# Designing a minibinder for a YozE SAM-like domain

The target was a YozE SAM-like domain-containing protein from the Telluria group.

Target sequence: MKIEIEIPDTDELDGISDEDMERIIDEAIRTTHWHEYAGVDIDLTDARARVVESAWSKKPPRSFLTWLKTQTKREDIVGDFARDAAKDPRAPGGRATKGEWRDYLGGAQHLVEALNNSWNDFLIEPA

Starting binder: RKIEANSPAAVAATLQVLAKYGVKEPRISDRSEEFRRQLRRALDNMDDEDGEAARELYRRIFA

This is the structural model for those sequences.
């Protein structure tokens, strides 16, 4: 059985990665107080949810790193992120996805916030 | 964002999480009466306040 749940564009989930969303749902499955009614069993065997489409896995229209290198003079969170990325030879190049950038950052929450802010500006600004 | 769930229980838990974060109008691909009945049964077995929020989302999705 494969059931797709489409979440409209909303800011409430922007700070939650696909892996964290999957982990939160998996935890909800395991920790929910499931009550059995009148001999009806809720089948929890192998119950899971996966994110199959998101901003994290979509290839960007252009290079995010190249755009970041144009942002290194900003005096805000995006500028700080851009300066760090521009000097790091390990920073993802080319059409790297937002998820590949998250993996590069190693999951530090304040860096993910910087990535989210930078990525949103990148998608708004034409090249 | 699209989430692929493999059972009515997984969908119910997903709705609970979405309700907790304030998502108001998710859409579900399977709209058959049999699936809706199975999903509602799973939701009714969630006996806390998060279960009530998930049931409210169910009502909006299938209204």
């Amino acid at each position: 059985m494969k059931i797709e749940i489409e979440i409209p564009d909303t800011d409430e989930l922007d700070g939650i990665s696909d892996e964290d969303m999957e982990r939160i749902i998996d935890e909800a499955i395991r920790t929910t107080h499931w009550h059995e009614y009148a001999g009806v069993d809720i089948d929890l065997t192998d119950a899971r949810a996966r994110v199959v489409e998101s901003a994290w896995s979509k290839k960007p229209p252009r290079s995010f790193l190249t755009w970041l290198k144009t942002q290194t003079k900003r005096e805000d969170i995006v500028g700080d992120f851009a300066r760090d990325a521009a000097k790091d030879p390990r920073a993802p190049g080319g059409r790297a996805t937002k998820g590949e950038w998250r993996d590069y950052l190693g999951g530090a929450q304040h860096l993910v916030e910087a990535l989210n802010n930078s990525w949103n500006d990148f998608l708004i600004e034409p090249a | 964002r699209k989430i692929e769930a493999n059972s009515p229980a997984a969908v119910a838990a997903t709705l609970q999480v979405l309700a907790k974060y304030g998502v108001k109008e998710p859409r579900i691909s399977d709209r058959s009466e049999e699936f809706r009945r199975q999903l509602r049964r799973a939701l009714d077995n969630m006996d806390d306040e998060d279960g009530e929020a998930a049931r409210e989302l169910y009502r909006r999705i299938f209204a």

All structures and binding outcomes here came from computational prediction, and none was measured experimentally.

## Round 1

Replacing arginine 1 with tyrosine and alanine 13 with leucine gave a poorer predicted binder than the starting design, which remained the parent, the best design so far. Tyr1, on the binder's strand, gave up arginine's salt bridge to target Asp18 and lay against a largely nonpolar patch including Ile7, Leu13, Met21 and Val51. Leu13, in the binder's first helix, kept target Ala28 and Ile29 and added Trp34. Contacts were lost elsewhere, so the extra bulk may have unsettled the fit.

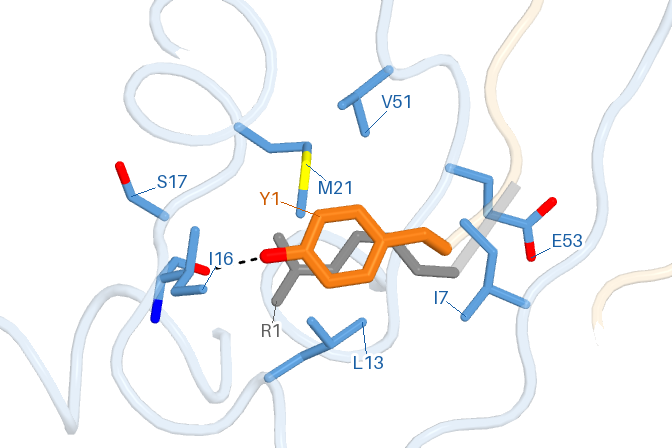
Arginine 1 to tyrosine near target Ile7, Leu13, Met21 and Val51, with the old side chain gray, the new one orange and target residues blue. These views use one predicted model apiece and draw its polar contacts as dashes; the text counts only contacts that most of the models share.

## Round 2

With valine 23 changed to tryptophan, asparagine 45 to threonine and aspartate 47 to glutamine, the design scored level with the parent and was not kept. The binder's loop residue Trp23 retained target Ile7 but lost Leu13. Thr45, in its second helix, traded hydrogen bonds with target His35 for contact with Trp34, while Gln47 still touched His35.

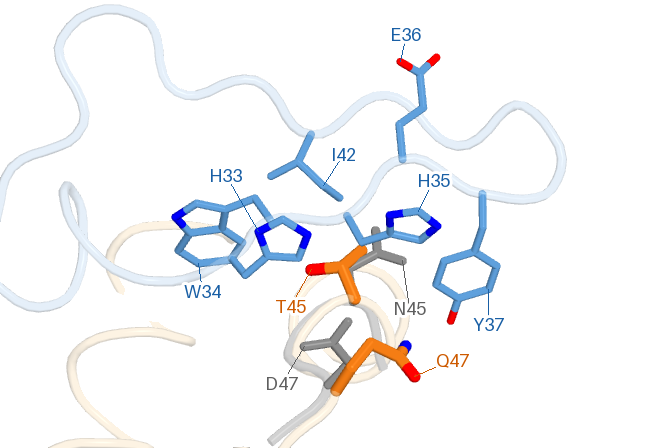
Asparagine 45 to threonine and aspartate 47 to glutamine beside target Trp34, His35, Tyr37 and Ile42.

## Round 3

Arginine 1 to methionine, together with aspartate 44 to leucine, produced a better predicted binder that became the parent. Binder Met1 lost the salt bridge but kept its backbone hydrogen bond to target Ile7 and nestled against Ile7 and Val51. Leu44, in the second helix, rested on target Tyr37, which aspartate had only grazed, and made a hydrogen bond to His35 through the backbone. Both replacements put nonpolar side chains against hydrophobic surface, a plausible source of the gain.

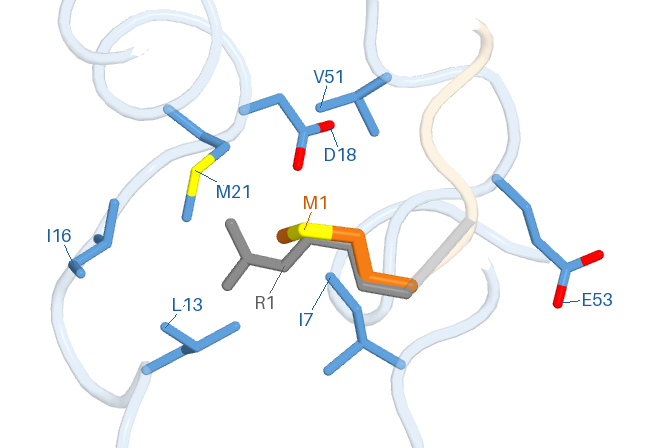
Arginine 1 to methionine among target Ile7, Asp18, Met21 and Val51.

## Round 4

Returning leucine 44 to aspartate while changing asparagine 45 to serine left predicted binding about the same, and the parent stayed. Binder Asp44 touched target Tyr37 but lacked the bond to His35. Ser45 preserved the main-chain pairing with target His35 and lost a hydrogen bond to Val40. Leu44 thus seemed dispensable, although the serine could have masked its loss.

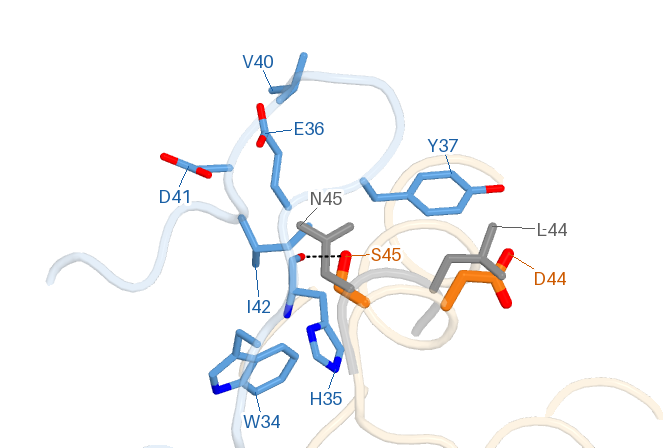
Leucine 44 to aspartate and asparagine 45 to serine near target His35, Tyr37, Val40 and Ile42.

## Round 5

A variant carrying glutamate 4 to tryptophan and threonine 14 to leucine scored below the parent. On the binder's strand, Trp4 removed a possible repulsion from the target's Glu4, but also a salt bridge to its Arg50. Helical Leu14 met the same target residues as threonine, Ile5 and Ile25, while binder Ile3 lost touch with target Met21 and Ile25. The missing charge pair or crowding could explain the decline.

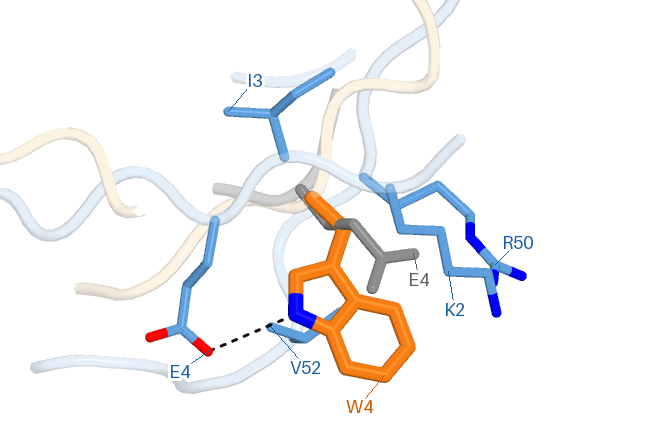
Glutamate 4 to tryptophan opposite target Lys2, Glu4, Arg50 and Val52.

## Round 6

Glutamine 16 to histidine and asparagine 45 to valine made no clear difference to predicted binding, so neither was retained. His16, in the binder's first helix, lost glutamine's hydrogen bond to target Thr32. Val45 shed the bonds to target His35 and Val40 and leaned on Trp34 and Ile42. Those polar links were apparently expendable, or offset by nonpolar contact.

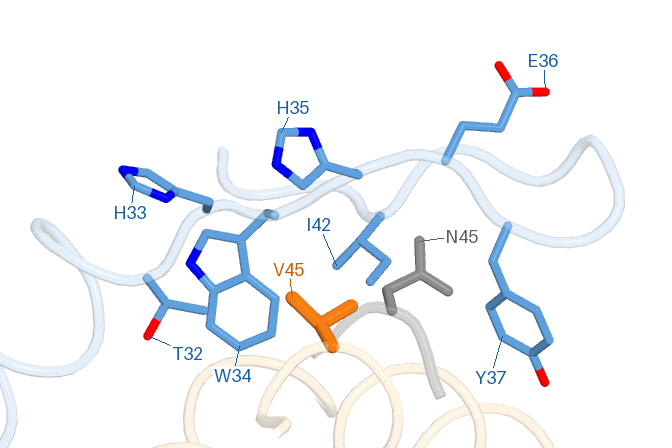
Asparagine 45 to valine near target Trp34, His35 and Ile42.

## Round 7

Changing alanine 13 to lysine, methionine 46 to leucine and aspartate 47 to proline yielded a poorer predicted binder. Binder Lys13 reached target Trp34 and hydrogen-bonded to Thr32, while binder Gln16 lost its own bond there. In the loop after the second helix, Leu46 held target Trp34 but not Thr32, and Pro47 lost aspartate's hydrogen bond to His33. The long lysine may have competed with its neighbors for this surface.

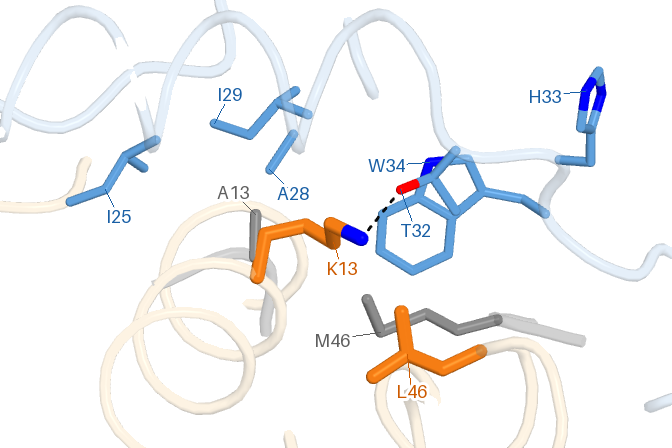
Alanine 13 to lysine and methionine 46 to leucine around target Ala28, Ile29, Thr32 and Trp34.

## Round 8

The parent was neither improved nor worsened in prediction by proline 8 to tyrosine with methionine 46 to valine, and it was retained. Tyr8, in the binder's first helix, touched the target's Met1 as proline had. Val46 maintained both of methionine's target partners, Thr32 and Trp34, suggesting that a smaller nonpolar group could serve.

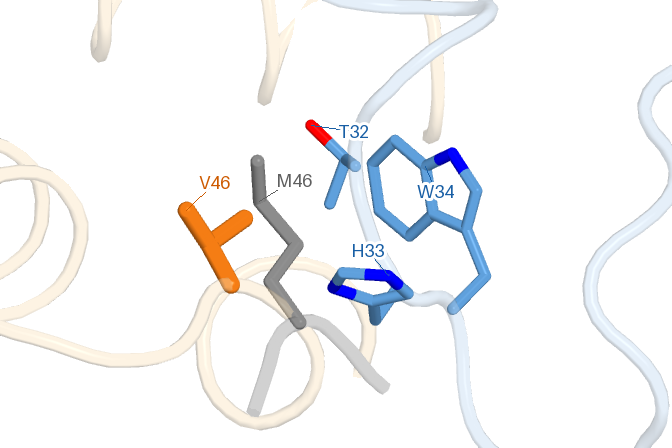
Methionine 46 to valine beside target Thr32 and Trp34.

## Round 9

Alanine 9 to proline, isoleucine 28 to methionine and phenylalanine 35 to valine together scored on a par with the parent and were dropped. In the binder's first helix, Pro9 firmed up faint contacts with target Trp34, Ile42 and Leu44. Loop residue Met28 and helical Val35 both met target Ile3. Losses elsewhere, including the salt bridge from binder Lys2 to target Glu53, may have cancelled any benefit.

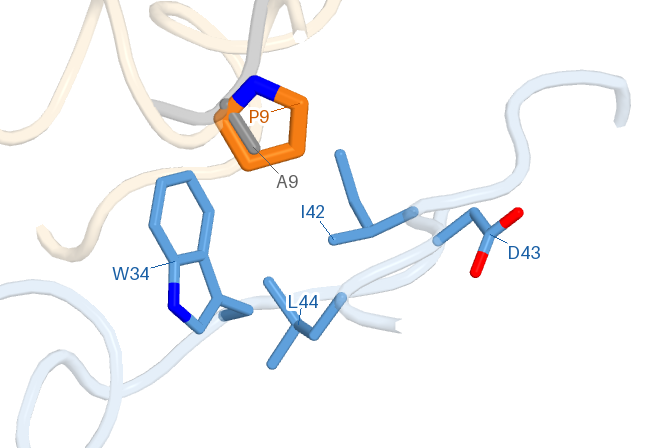
Alanine 9 to proline facing target Trp34, Ile42 and Leu44.

## Round 10

Replacing alanine 13 with asparagine, isoleucine 28 with histidine and asparagine 45 with tyrosine made a far poorer predicted binder. The complex could not be modelled reliably, so no new contacts were available to explain it. In the parent, binder Ala13 faced target Ala28 and Ile29, a nonpolar spot probably ill suited to an amide. Binder Ile28 had only skimmed the target's first strand, and a tyrosine at 45 might have crowded target His35 and Ile42.

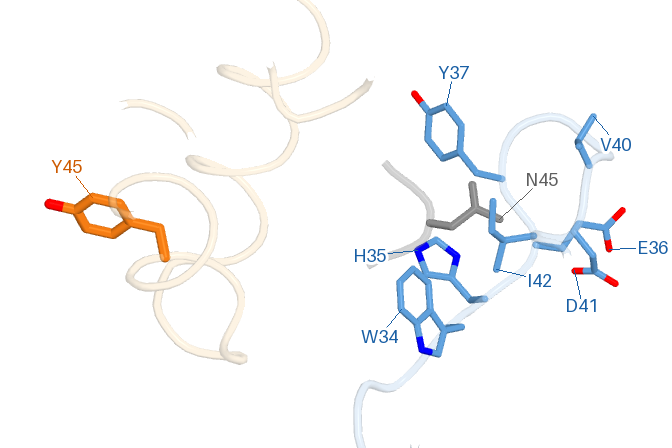
Asparagine 45 to tyrosine, laid onto the parent's pose near target His35, Val40 and Ile42.

## Round 11

The design with methionine 1 to glycine, asparagine 6 to tryptophan and arginine 41 to tryptophan scored below the parent. Binder Gly1 kept the backbone bond to target Ile7 but had no side chain to cover Ile7 and Val51. Trp6, just past the strand, lost asparagine's hydrogen bonds to the backbone of target Asp46 and Arg48, though main-chain pairing with Arg48 survived. Trp41, in the second helix, added target Tyr37 and Ala38, apparently too little to compensate.

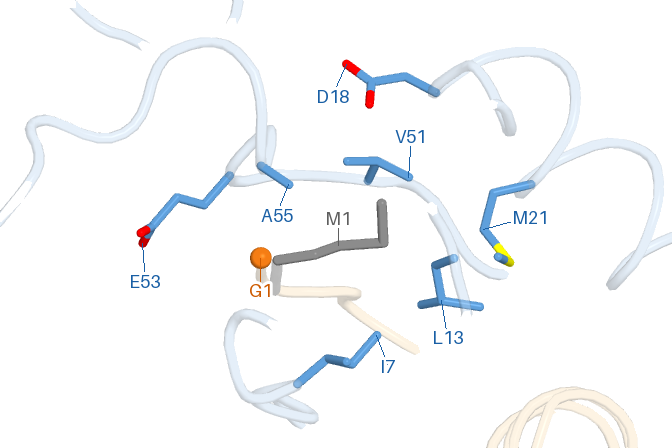
Methionine 1 to glycine near target Ile7, Met21 and Val51.

## Round 12

Isoleucine 3 to valine, lysine 24 to proline and asparagine 45 to serine scored above the parent, and this variant took its place. Binder Val3 kept its strand pairing with target Ile5, but touched Ala49 instead of Ile7, Met21 and Ile25. Lys24 had made no lasting contact, whereas Pro24 settled against target Pro8 and Thr10 and may have stiffened the binder's loop. Ser45 remained hydrogen-bonded to target His35. Serine had brought no evident gain in round 4, which hinted at the other replacements without isolating either.

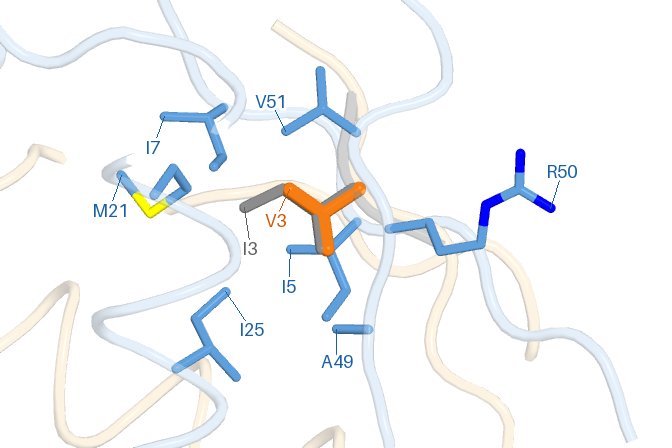
Isoleucine 3 to valine among target Ile5, Ile7, Met21, Ile25 and Ala49.

## Round 13

A poorer predicted binder resulted from tyrosine 21 to alanine, phenylalanine 35 to tyrosine and methionine 46 to aspartate. In the binder's first helix, Tyr21 had covered target Leu13, Ile16 and Ile24, a patch that alanine left mostly bare. Tyr35 preserved contact with the target's Met1 and Ile3, but charged Asp46 lost Trp34. Reduced hydrophobic burial was the likely cost.

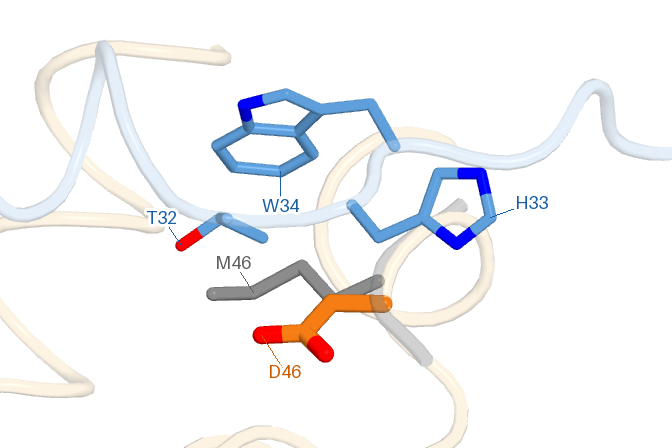
Methionine 46 to aspartate beside target Thr32 and Trp34.

## Round 14

Methionine 1 to isoleucine, paired with alanine 5 to valine, scored below the parent. Binder Ile1 kept target Ile7 and gained Ser54, but lost Met21 and Val51, perhaps because a branched side chain lacks methionine's reach. Further along the strand, Val5 added target Ile3, Ile5 and Ala49, while binder Asn6 and Ala10 no longer rested against target Arg48.

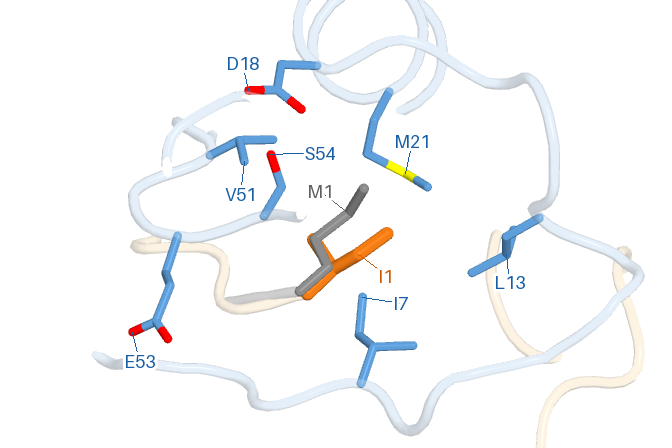
Methionine 1 to isoleucine near target Ile7, Met21, Val51 and Ser54.

## Round 15

Predicted binding held steady with proline 26 to valine and aspartate 47 to proline, leaving the parent in place. The binder's loop residue Val26 touched target Ile7 as well as Ile5. Pro47, having no amide hydrogen, lost the backbone bond to target His33 but stayed beside it. This tolerance suggested that proline alone had not caused the decline in round 7.

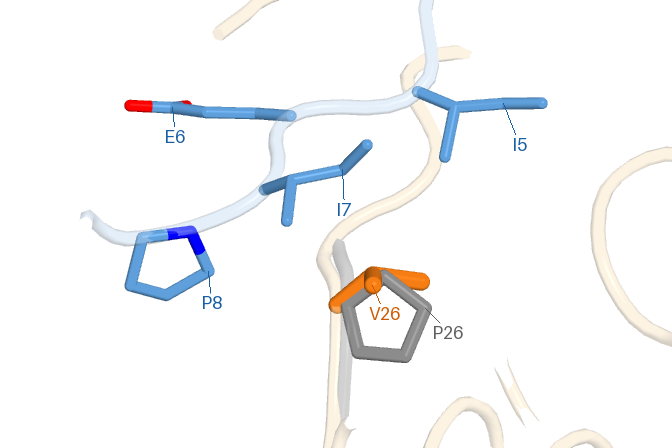
Proline 26 to valine next to target Ile5 and Ile7.

## Round 16

Alanine 5 to glycine with phenylalanine 35 to leucine gave a comparable predicted binder, which was not adopted. Binder Gly5 kept the backbone bond to target Ile3, alanine's only steady contact. Leu35 lost the target's Met1 but still met its Ile3, so an aromatic ring seemed unnecessary there.

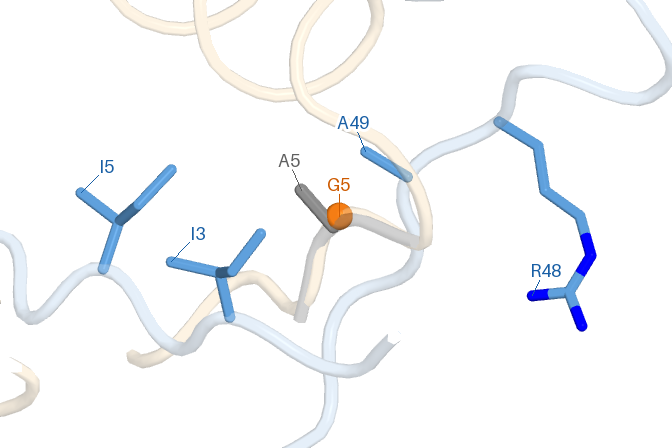
Alanine 5 to glycine opposite target Ile3, Ile5 and Ala49.

## Round 17

When tyrosine 21 was changed to valine and serine 45 to glycine, the design scored below the parent. Binder Val21 touched target Glu12 and left Leu13, Ile16 and Ile24 behind. Gly45 kept the main-chain pairing with target His35 but lost serine's side-chain bond. As in round 13, shrinking Tyr21 accompanied a decline, though never as the only replacement.

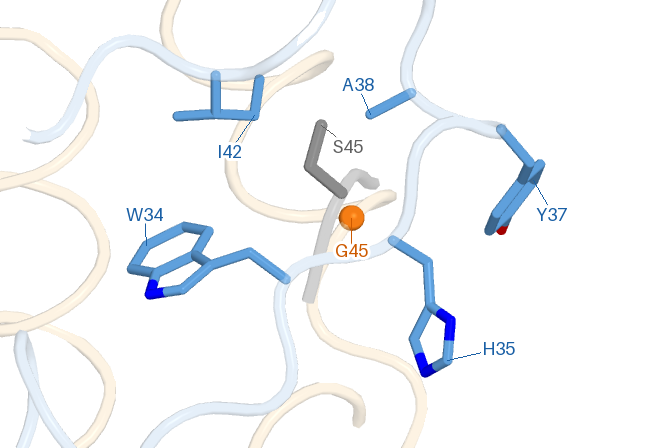
Serine 45 to glycine near target Trp34, His35 and Tyr37.

## The resulting design

The best design came from round 12 and carried Met1, Val3, Pro24, Leu44 and Ser45. It was a far better predicted binder than the start, with a confidently modelled interface.

Final binder: MKVEANSPAAVAATLQVLAKYGVPEPRISDRSEEFRRQLRRALLSMDDEDGEAARELYRRIFA

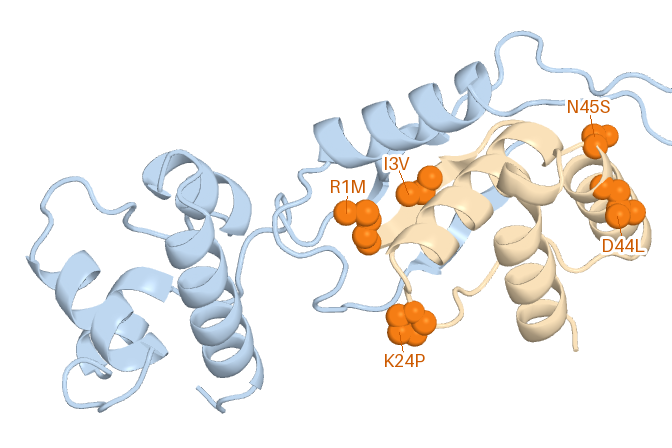
The final complex, with the target pale blue, the binder pale orange and side chains that differ from the start as orange spheres.

## What the target wants

The predictions favored a binder whose first five residues formed a strand, backbone-paired with target Ile3, Ile5 and Ile7 on one side and Arg50, Val52 and Glu53 on the other. Flexible, nonpolar methionine suited binder position 1, with valine at 3, glutamate at 4, a small residue at 5 and hydrogen-bonding asparagine at 6.

In the binder's first helix, they favored alanine at 13 against target Ala28 and Ile29, and a large ring at 21 over Leu13, Ile16 and Ile24. Proline fitted at binder position 24. Near target Thr32, Trp34 and His35, modest side chains such as serine served at 45, and methionine or valine at 46.

The predictions argued against enlarging binder positions 13 or 14, shrinking 21, or using tyrosine, glycine or isoleucine at 1, tryptophan at 4 or 6, tyrosine or glycine at 45, and aspartate at 46. Every round combined replacements, so each of these preferences remained an inference.